Interviewer: The target is the ArnR1-like winged helix-turn-helix domain-containing protein from Thermocladium, possibly just one domain of it: MRDSKKKRSRIEIIADILKYLDNNGCSRPTRMSTALNLSYDKLMDYVKELAAKGMIETNIEGICITSRGLQFLREYIRWSSFAKSFGIDI

The starting binder is a nanobody, numbered sequentially along its chain: QVQLQESGGGLVQAGGSLRLSCAASGRTSDLAAMGWFRQAPGKEREFVAAIDLIFDITYDADSVKGRFAISRDNAKNTVYLQMNSLKPEDTAVYYCAAADRLRGPYDPESYDYWGQGTQVTVSS

Structure prediction before any mutation:
């Protein structure tokens, strides 16, 4: 479990965004920013980056994870779990 | 169906400016993105700029960053490309593109609708 007082790394924040979308489906950024503890502007910076990489898409339903984003999330979770078995948080 | 009409192309001196427009018509309520690509003779179509119509996020190619700016007029279903500090290498046919989903703004295959193109010629 991550220390809630420390700043999350960029990859941790990206993973949190993708987890949220995987769990909740296409989502609106105002609700996401609250749930993910990010300012609206900060969240939208990540949305821009992730859309550019094809890991999310945007449409009239909101922000949606893609198959490429889901693949990234699954690999991140596997690697994070492996590192954690050695007592390393990533 | 969505139809796209480009305008604003022409001949301009190096260092000059042009403003391209693209008007979308038809069933435009579901559009998520509009953007600009360009193609010079003998070259592949290249990404220039795009805008997310849902969240107003803009994307620019590195080659035009700081010189070109995409914007929109939501009431008119129109996007603009302001092109400043033009160089001879900006000479190309500029195509407007649009998509119902924005997933990878740089890839021409991500776009569902295309205009006929407008010629921009930058003389040295």
């Amino acid at each position: 479990m991550r220390d809630s007082k420390k700043k999350r790394s960029r990859i941790e924040i990206i993973a949190d965004i993708l987890k949220y979308l995987d769990n909740n489906g296409c989502s609106r950024p105002t609700r996401m920013s609250t749930a993910l503890n990010l300012s609206y502007d900060k969240l939208m910076d990540y949305v821009k980056e992730l859309a550019a990489k094809g890991m999310i898409e945007t449409n009239i339903e909101g922000i949606c994870i893609t198959s490429r984003g889901l693949q990234f999330l699954r690999e991140y979770i596997r690697w994070s779990s492996f590192a954690k078995s050695f007592g390393i948080d990533i | 169906q969505v139809q796209l009409q480009e305008s604003g192309g022409g001949l301009v001196q190096a260092g000059g400016s042009l403003r391209l427009s693209c008007a979308a018509s038809g069933r435009t309520s579901d559009l998520a993105a509009m953007g600009w690509f360009r193609q010079a003779p003998g070259k592949e179509r290249e990404f220039v700029a795009a805008i997310d119509l849902i969240f107003d996020i803009t994307y620019d190619a590195d080659s035009v960053k700081g010189r070109f700016a995409i914007s929109r007029d939501n009431a008119k279903n129109t996007v603009y490309l302001q092109m400043n500090s033009l160089k001879p290498e900006d000479t190309a046919v500029y195509y407007c593109a649009a998509a119902d989903r924005l997933r990878g703004p740089y890839d021409p295959e991500s776009y569902d609708y295309w205009g006929q193109g407008t010629q921009v010629t930058v003389s040295s």

Designer: All structures and binding effects here are computed, not measured.

Interviewer: How does L102→F, in the binder's CDR3, change affinity for the target?

Designer: It probably raises it, so this candidate becomes the working design. Both residues form a backbone-to-backbone hydrogen bond with target T58. What is new is a hydrogen bond from binder Y59 to the backbone of target K48, so the benefit may be indirect.

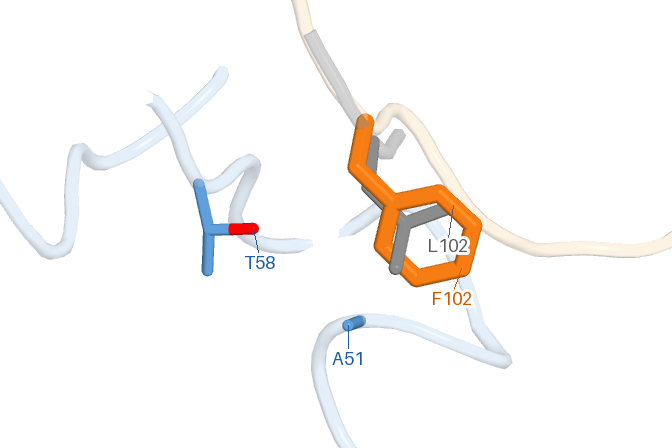
L102→F near target A51 and T58, with the old side chain gray, the new one orange and target residues blue. Each close-up shows one of several predicted models, with close polar atoms joined by dashes; the discussion ignores those that don't recur across predictions.

Interviewer: Is R103→H, next door, an upgrade or a downgrade?

Designer: A predicted downgrade. Histidine still rests against target E57 but loses arginine's salt bridge to it. Shorter and mostly uncharged, it is probably a poorer partner for that carboxylate.

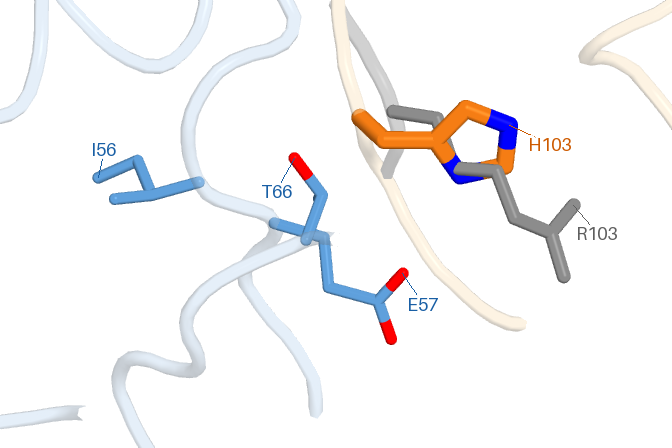
R103→H near target I56, E57 and T66.

Interviewer: Should I expect F102→Y to leave binding intact, or change it?

Designer: Expect a large change for the worse. Phenylalanine has its backbone bond to target T58, whereas tyrosine yields no reliable model of the complex. The added hydroxyl may be hard to accommodate, but there are no contacts to confirm that.

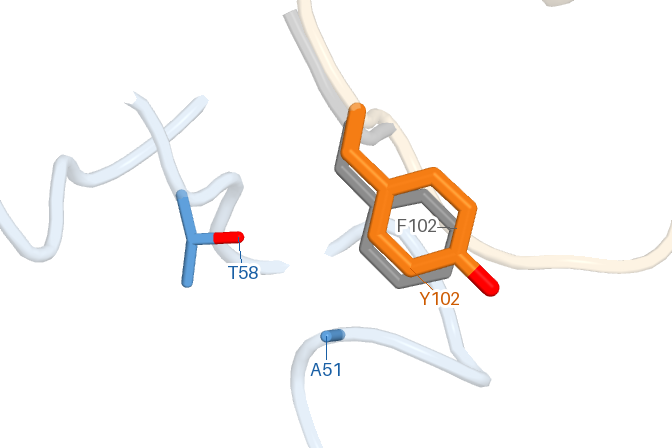
F102→Y near target A51 and T58.

Interviewer: Would R101→Y, also in CDR3, compromise the binder's hold?

Designer: Yes, it likely would. In the working design, the arginine only grazes target E57, T58 and N59. Tyrosine settles against N59, so the contacts don't explain the decline.

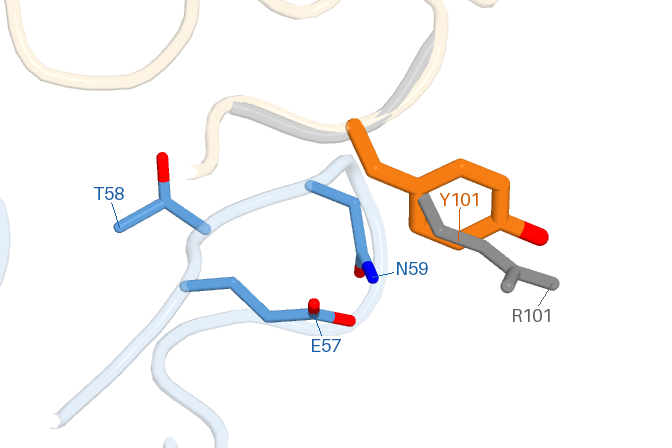
R101→Y near target E57, T58 and N59.

Interviewer: How do D52→T and I57→L, together in CDR2, change affinity?

Designer: They probably lower it. Threonine loses aspartate's hydrogen bond to target T58, while leucine adds target V47 to isoleucine's contact with K48. Binder F102 gains contact with target A51 but loses its backbone bond, and binder R103 and Y106 no longer pack against target E57 and A52, respectively. Neither swap can be blamed alone.

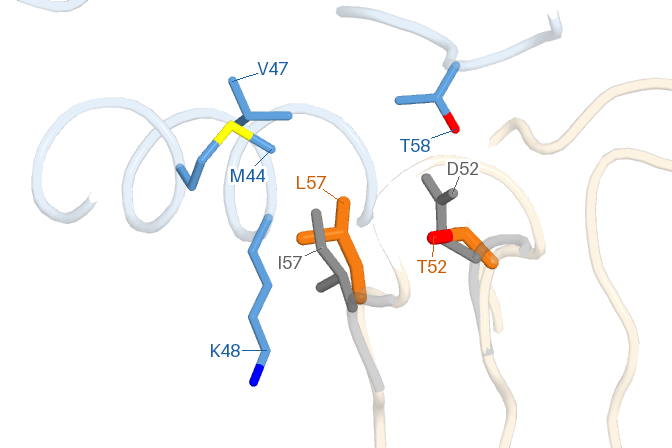
D52→T and I57→L near target M44, V47, K48 and T58.

Interviewer: Is A32→V, in CDR1, an upgrade or a downgrade?

Designer: A downgrade, as modelled. Alanine just brushes target T58 and N59, and valine presses against N59. But binder F102 loses its backbone bond and binder R103 its packing against target E57, suggesting that the extra bulk displaces CDR3.

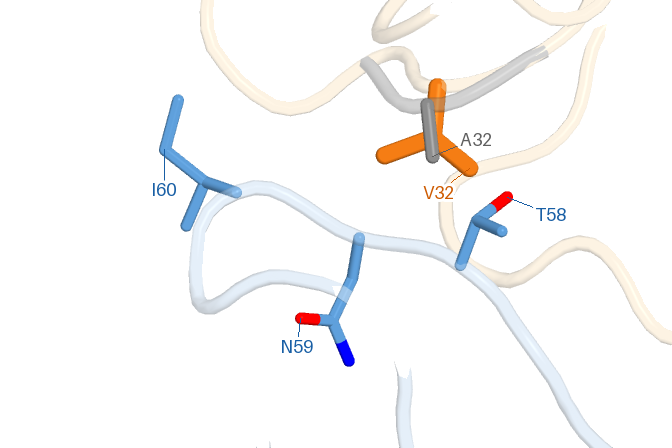
A32→V near target T58, N59 and I60.

Interviewer: Would you expect I57→A to change binding?

Designer: Yes, the prediction is much worse. Isoleucine lies against target K48, whereas alanine makes no lasting contact, and binder Y59 also slips off target A52. A methyl group seems too short to reach that helix.

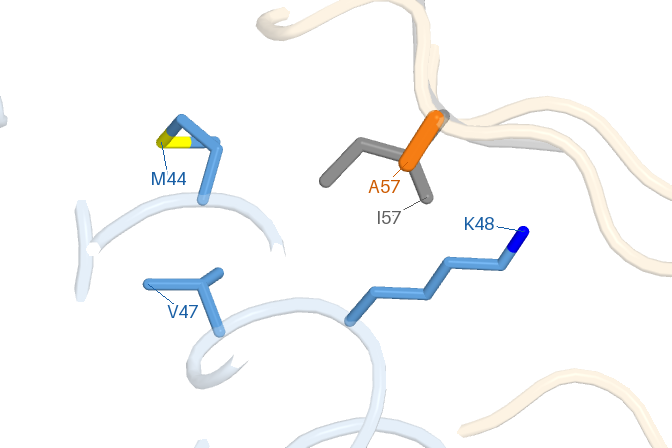
I57→A near target M44, V47 and K48.

Interviewer: Would T58→Q, in the binder's CDR2, loosen its hold?

Designer: Unlikely; the predicted hold stays about the same. Both residues hydrogen-bond to target K48 through their backbone, which may be why the side chain matters little. The working design keeps threonine.

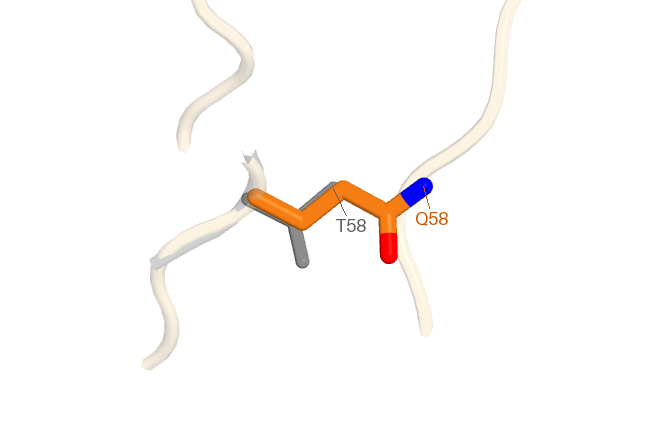
Binder T58→Q, with no target residue close enough to be drawn.

Interviewer: What do Y59→Q in CDR2 and R101→Q in CDR3 do to affinity together?

Designer: They probably lower it sharply. Tyrosine hydrogen-bonds to the backbone of target K48 and lies against K48 and A52, while arginine barely reaches the target. With both glutamines, there is no dependable docked structure. Losing tyrosine is a plausible cause, but this candidate can't separate the swaps.

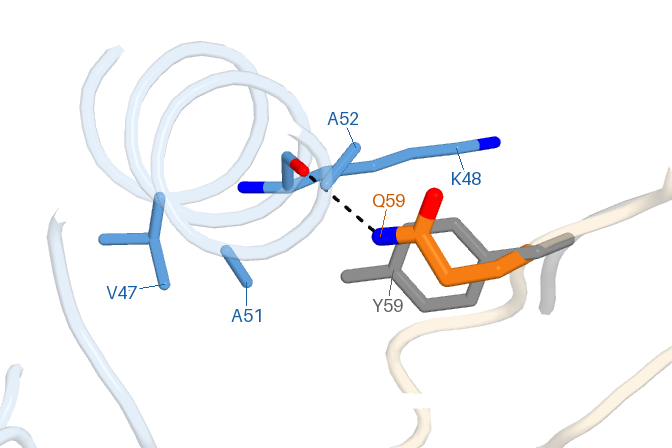
Y59→Q near target V47, K48, A51 and A52.

Interviewer: Is Y59→H on its own a step up or down?

Designer: A predicted step down. Histidine keeps the packing against target K48 and A52 but not the hydrogen bond. Tyrosine's hydroxyl probably reaches a backbone atom that the shorter side chain cannot.

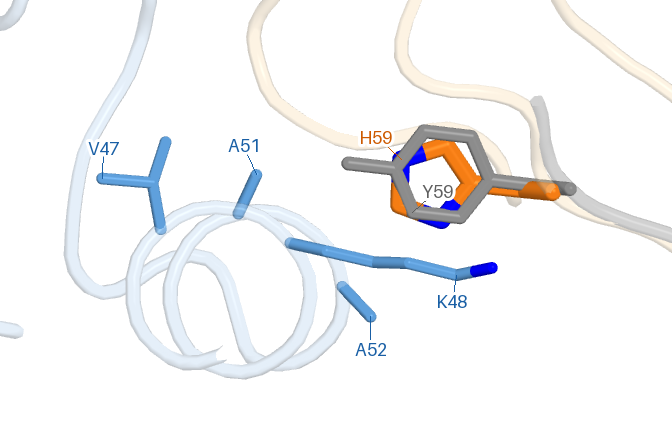
Y59→H near target V47, K48, A51 and A52.

Interviewer: Should F55→V, in CDR2, leave binding intact?

Designer: It should change it for the better, by prediction, and this becomes the working design. Phenylalanine spreads across target P29, M44, T58, G62 and I63; valine keeps only M44 and I63. However, binder D52 and I54 now nestle against target T58, though binder Y59 leaves target A52. A smaller hydrophobic group may let the loop sit closer.

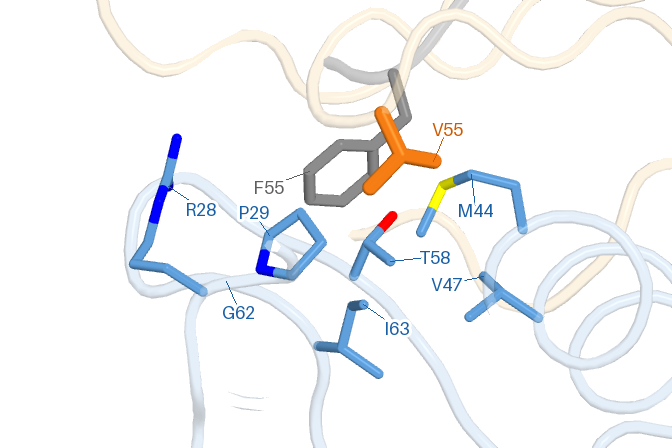
F55→V near target P29, M44, T58, G62 and I63.

Interviewer: Would G104→I, in CDR3, compromise the hold?

Designer: Unlikely; the computed hold is about the same. Glycine hardly touches target A51, while isoleucine forms a backbone-to-backbone hydrogen bond with it and contacts target G54. Binder R101 also gains packing against target E57, but binder Y59 loses its hydrogen bond. These may cancel out, and glycine stays.

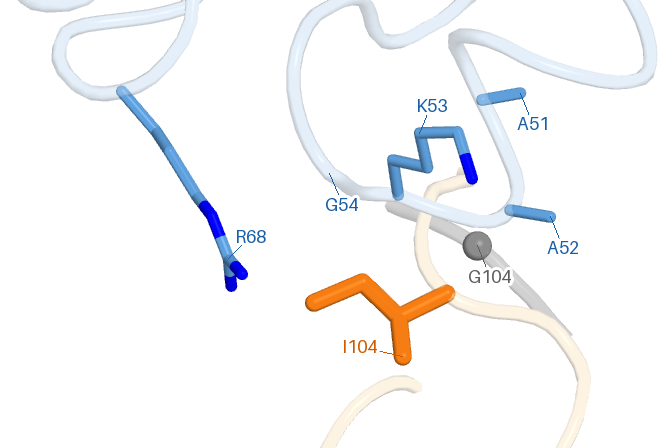
G104→I near target A51, A52, K53 and G54.

Interviewer: How does pairing D100→N with R101→I in CDR3 affect affinity?

Designer: It probably raises it, and both swaps enter the working design. Position 100 only skims target T58 and N59 either way. Arginine, which by now forms a salt bridge with target E57, gives way to isoleucine packed against that residue. Removing opposite charges together preserves the loop's net charge, which may help, but neither swap can take the credit alone.

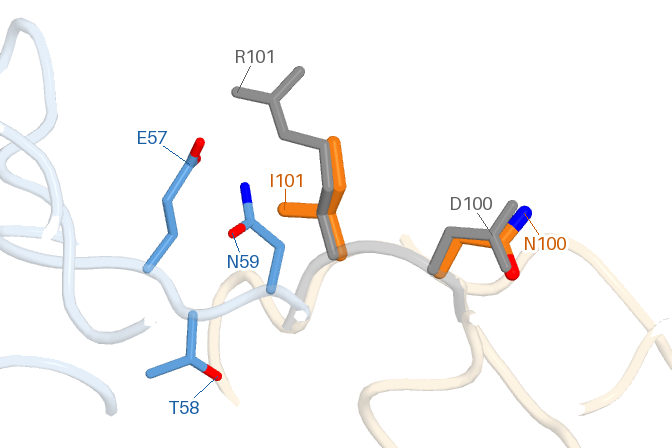
D100→N and R101→I near target E57, T58 and N59.

Interviewer: Is A32→G with I57→V an upgrade or a downgrade?

Designer: A predicted downgrade. Glycine gives up alanine's faint contact with target T58 and N59. Isoleucine now spans target M44, V47 and K48, but valine reaches only K48. Binder F102 does gain contact with target A51. Reduced hydrophobic coverage would fit the I57→A result, though glycine could contribute too.

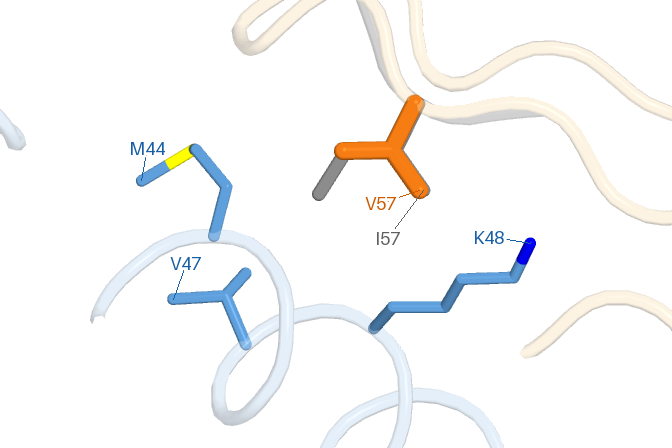
I57→V near target M44, V47 and K48.

Interviewer: Should I expect F102→L, restoring the starting residue, to change binding?

Designer: Yes, it is predicted to be far worse. The backbone bond to target T58 survives, but binder Y59 loses its hydrogen bond to target K48, mirroring the first candidate. Phenylalanine may help position the loops. That bond also disappears with G104→I at no net cost, so it may not be the whole explanation.

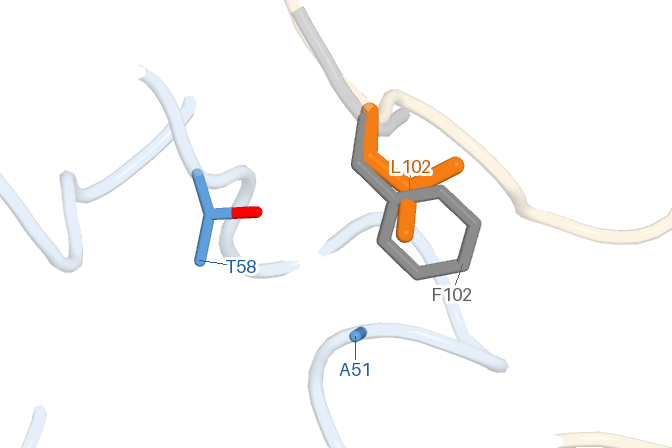
F102→L near target A51 and T58.

Interviewer: Would Y59→W weaken the binder's grip?

Designer: Yes, in the prediction. Tryptophan extends the packing from target K48 to A51 and A52 but forfeits tyrosine's hydrogen bond. As with histidine, ring contact apparently doesn't make up for the hydroxyl.

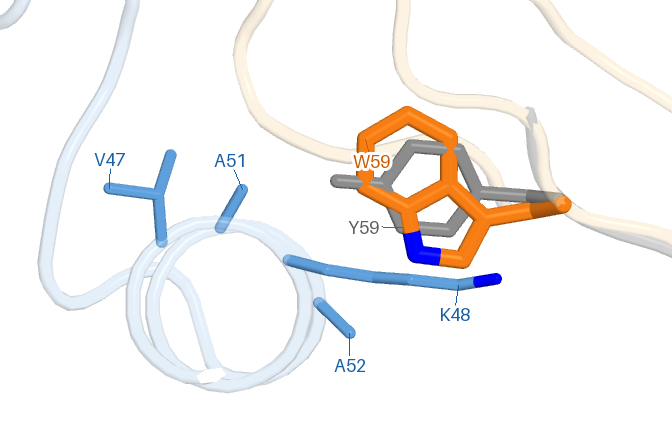
Y59→W near target V47, K48, A51 and A52.

Interviewer: Which design comes out best overall?

Designer: The one carrying F55→V, D100→N, R101→I and L102→F, which is predicted to bind far better than the start, with a confidently modelled interface: QVQLQESGGGLVQAGGSLRLSCAASGRTSDLAAMGWFRQAPGKEREFVAAIDLIVDITYDADSVKGRFAISRDNAKNTVYLQMNSLKPEDTAVYYCAAANIFRGPYDPESYDYWGQGTQVTVSS

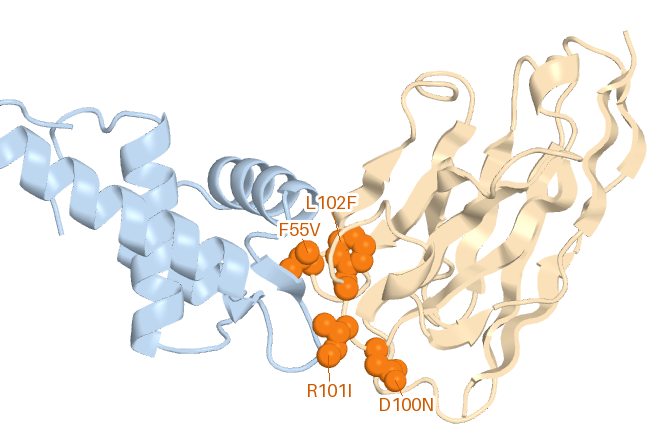
The whole final complex, with the target pale blue, the binder pale orange and side chains that differ from the start as orange spheres.

Interviewer: What does this target want from a binder?

Designer: Along the target's E57–T58 strand, the predictions favor binder D52 hydrogen-bonding to T58, phenylalanine at 102 pairing with it through the backbone, and arginine at 103 forming a salt bridge with E57. Isoleucine at 101 is favored in combination with asparagine at 100.

Along the target helix from M44 to A52, they favor isoleucine at binder 57 for hydrophobic reach and tyrosine at binder 59 for its bond to the K48 backbone. Binder T58 contributes a backbone bond and tolerates glutamine, while binder P105 and Y106 cover target A52. Nearby, compact valine at binder 55 meets target P29 and I63, and binder I54 lies along target T58 to I60.

In the binder, they argue against extra bulk at 32, shortening 57, histidine or tryptophan at 59, tyrosine at 101, leucine or tyrosine at 102, and histidine at 103. A larger side chain that touches more of the target is often predicted to do worse when an existing hydrogen bond is lost.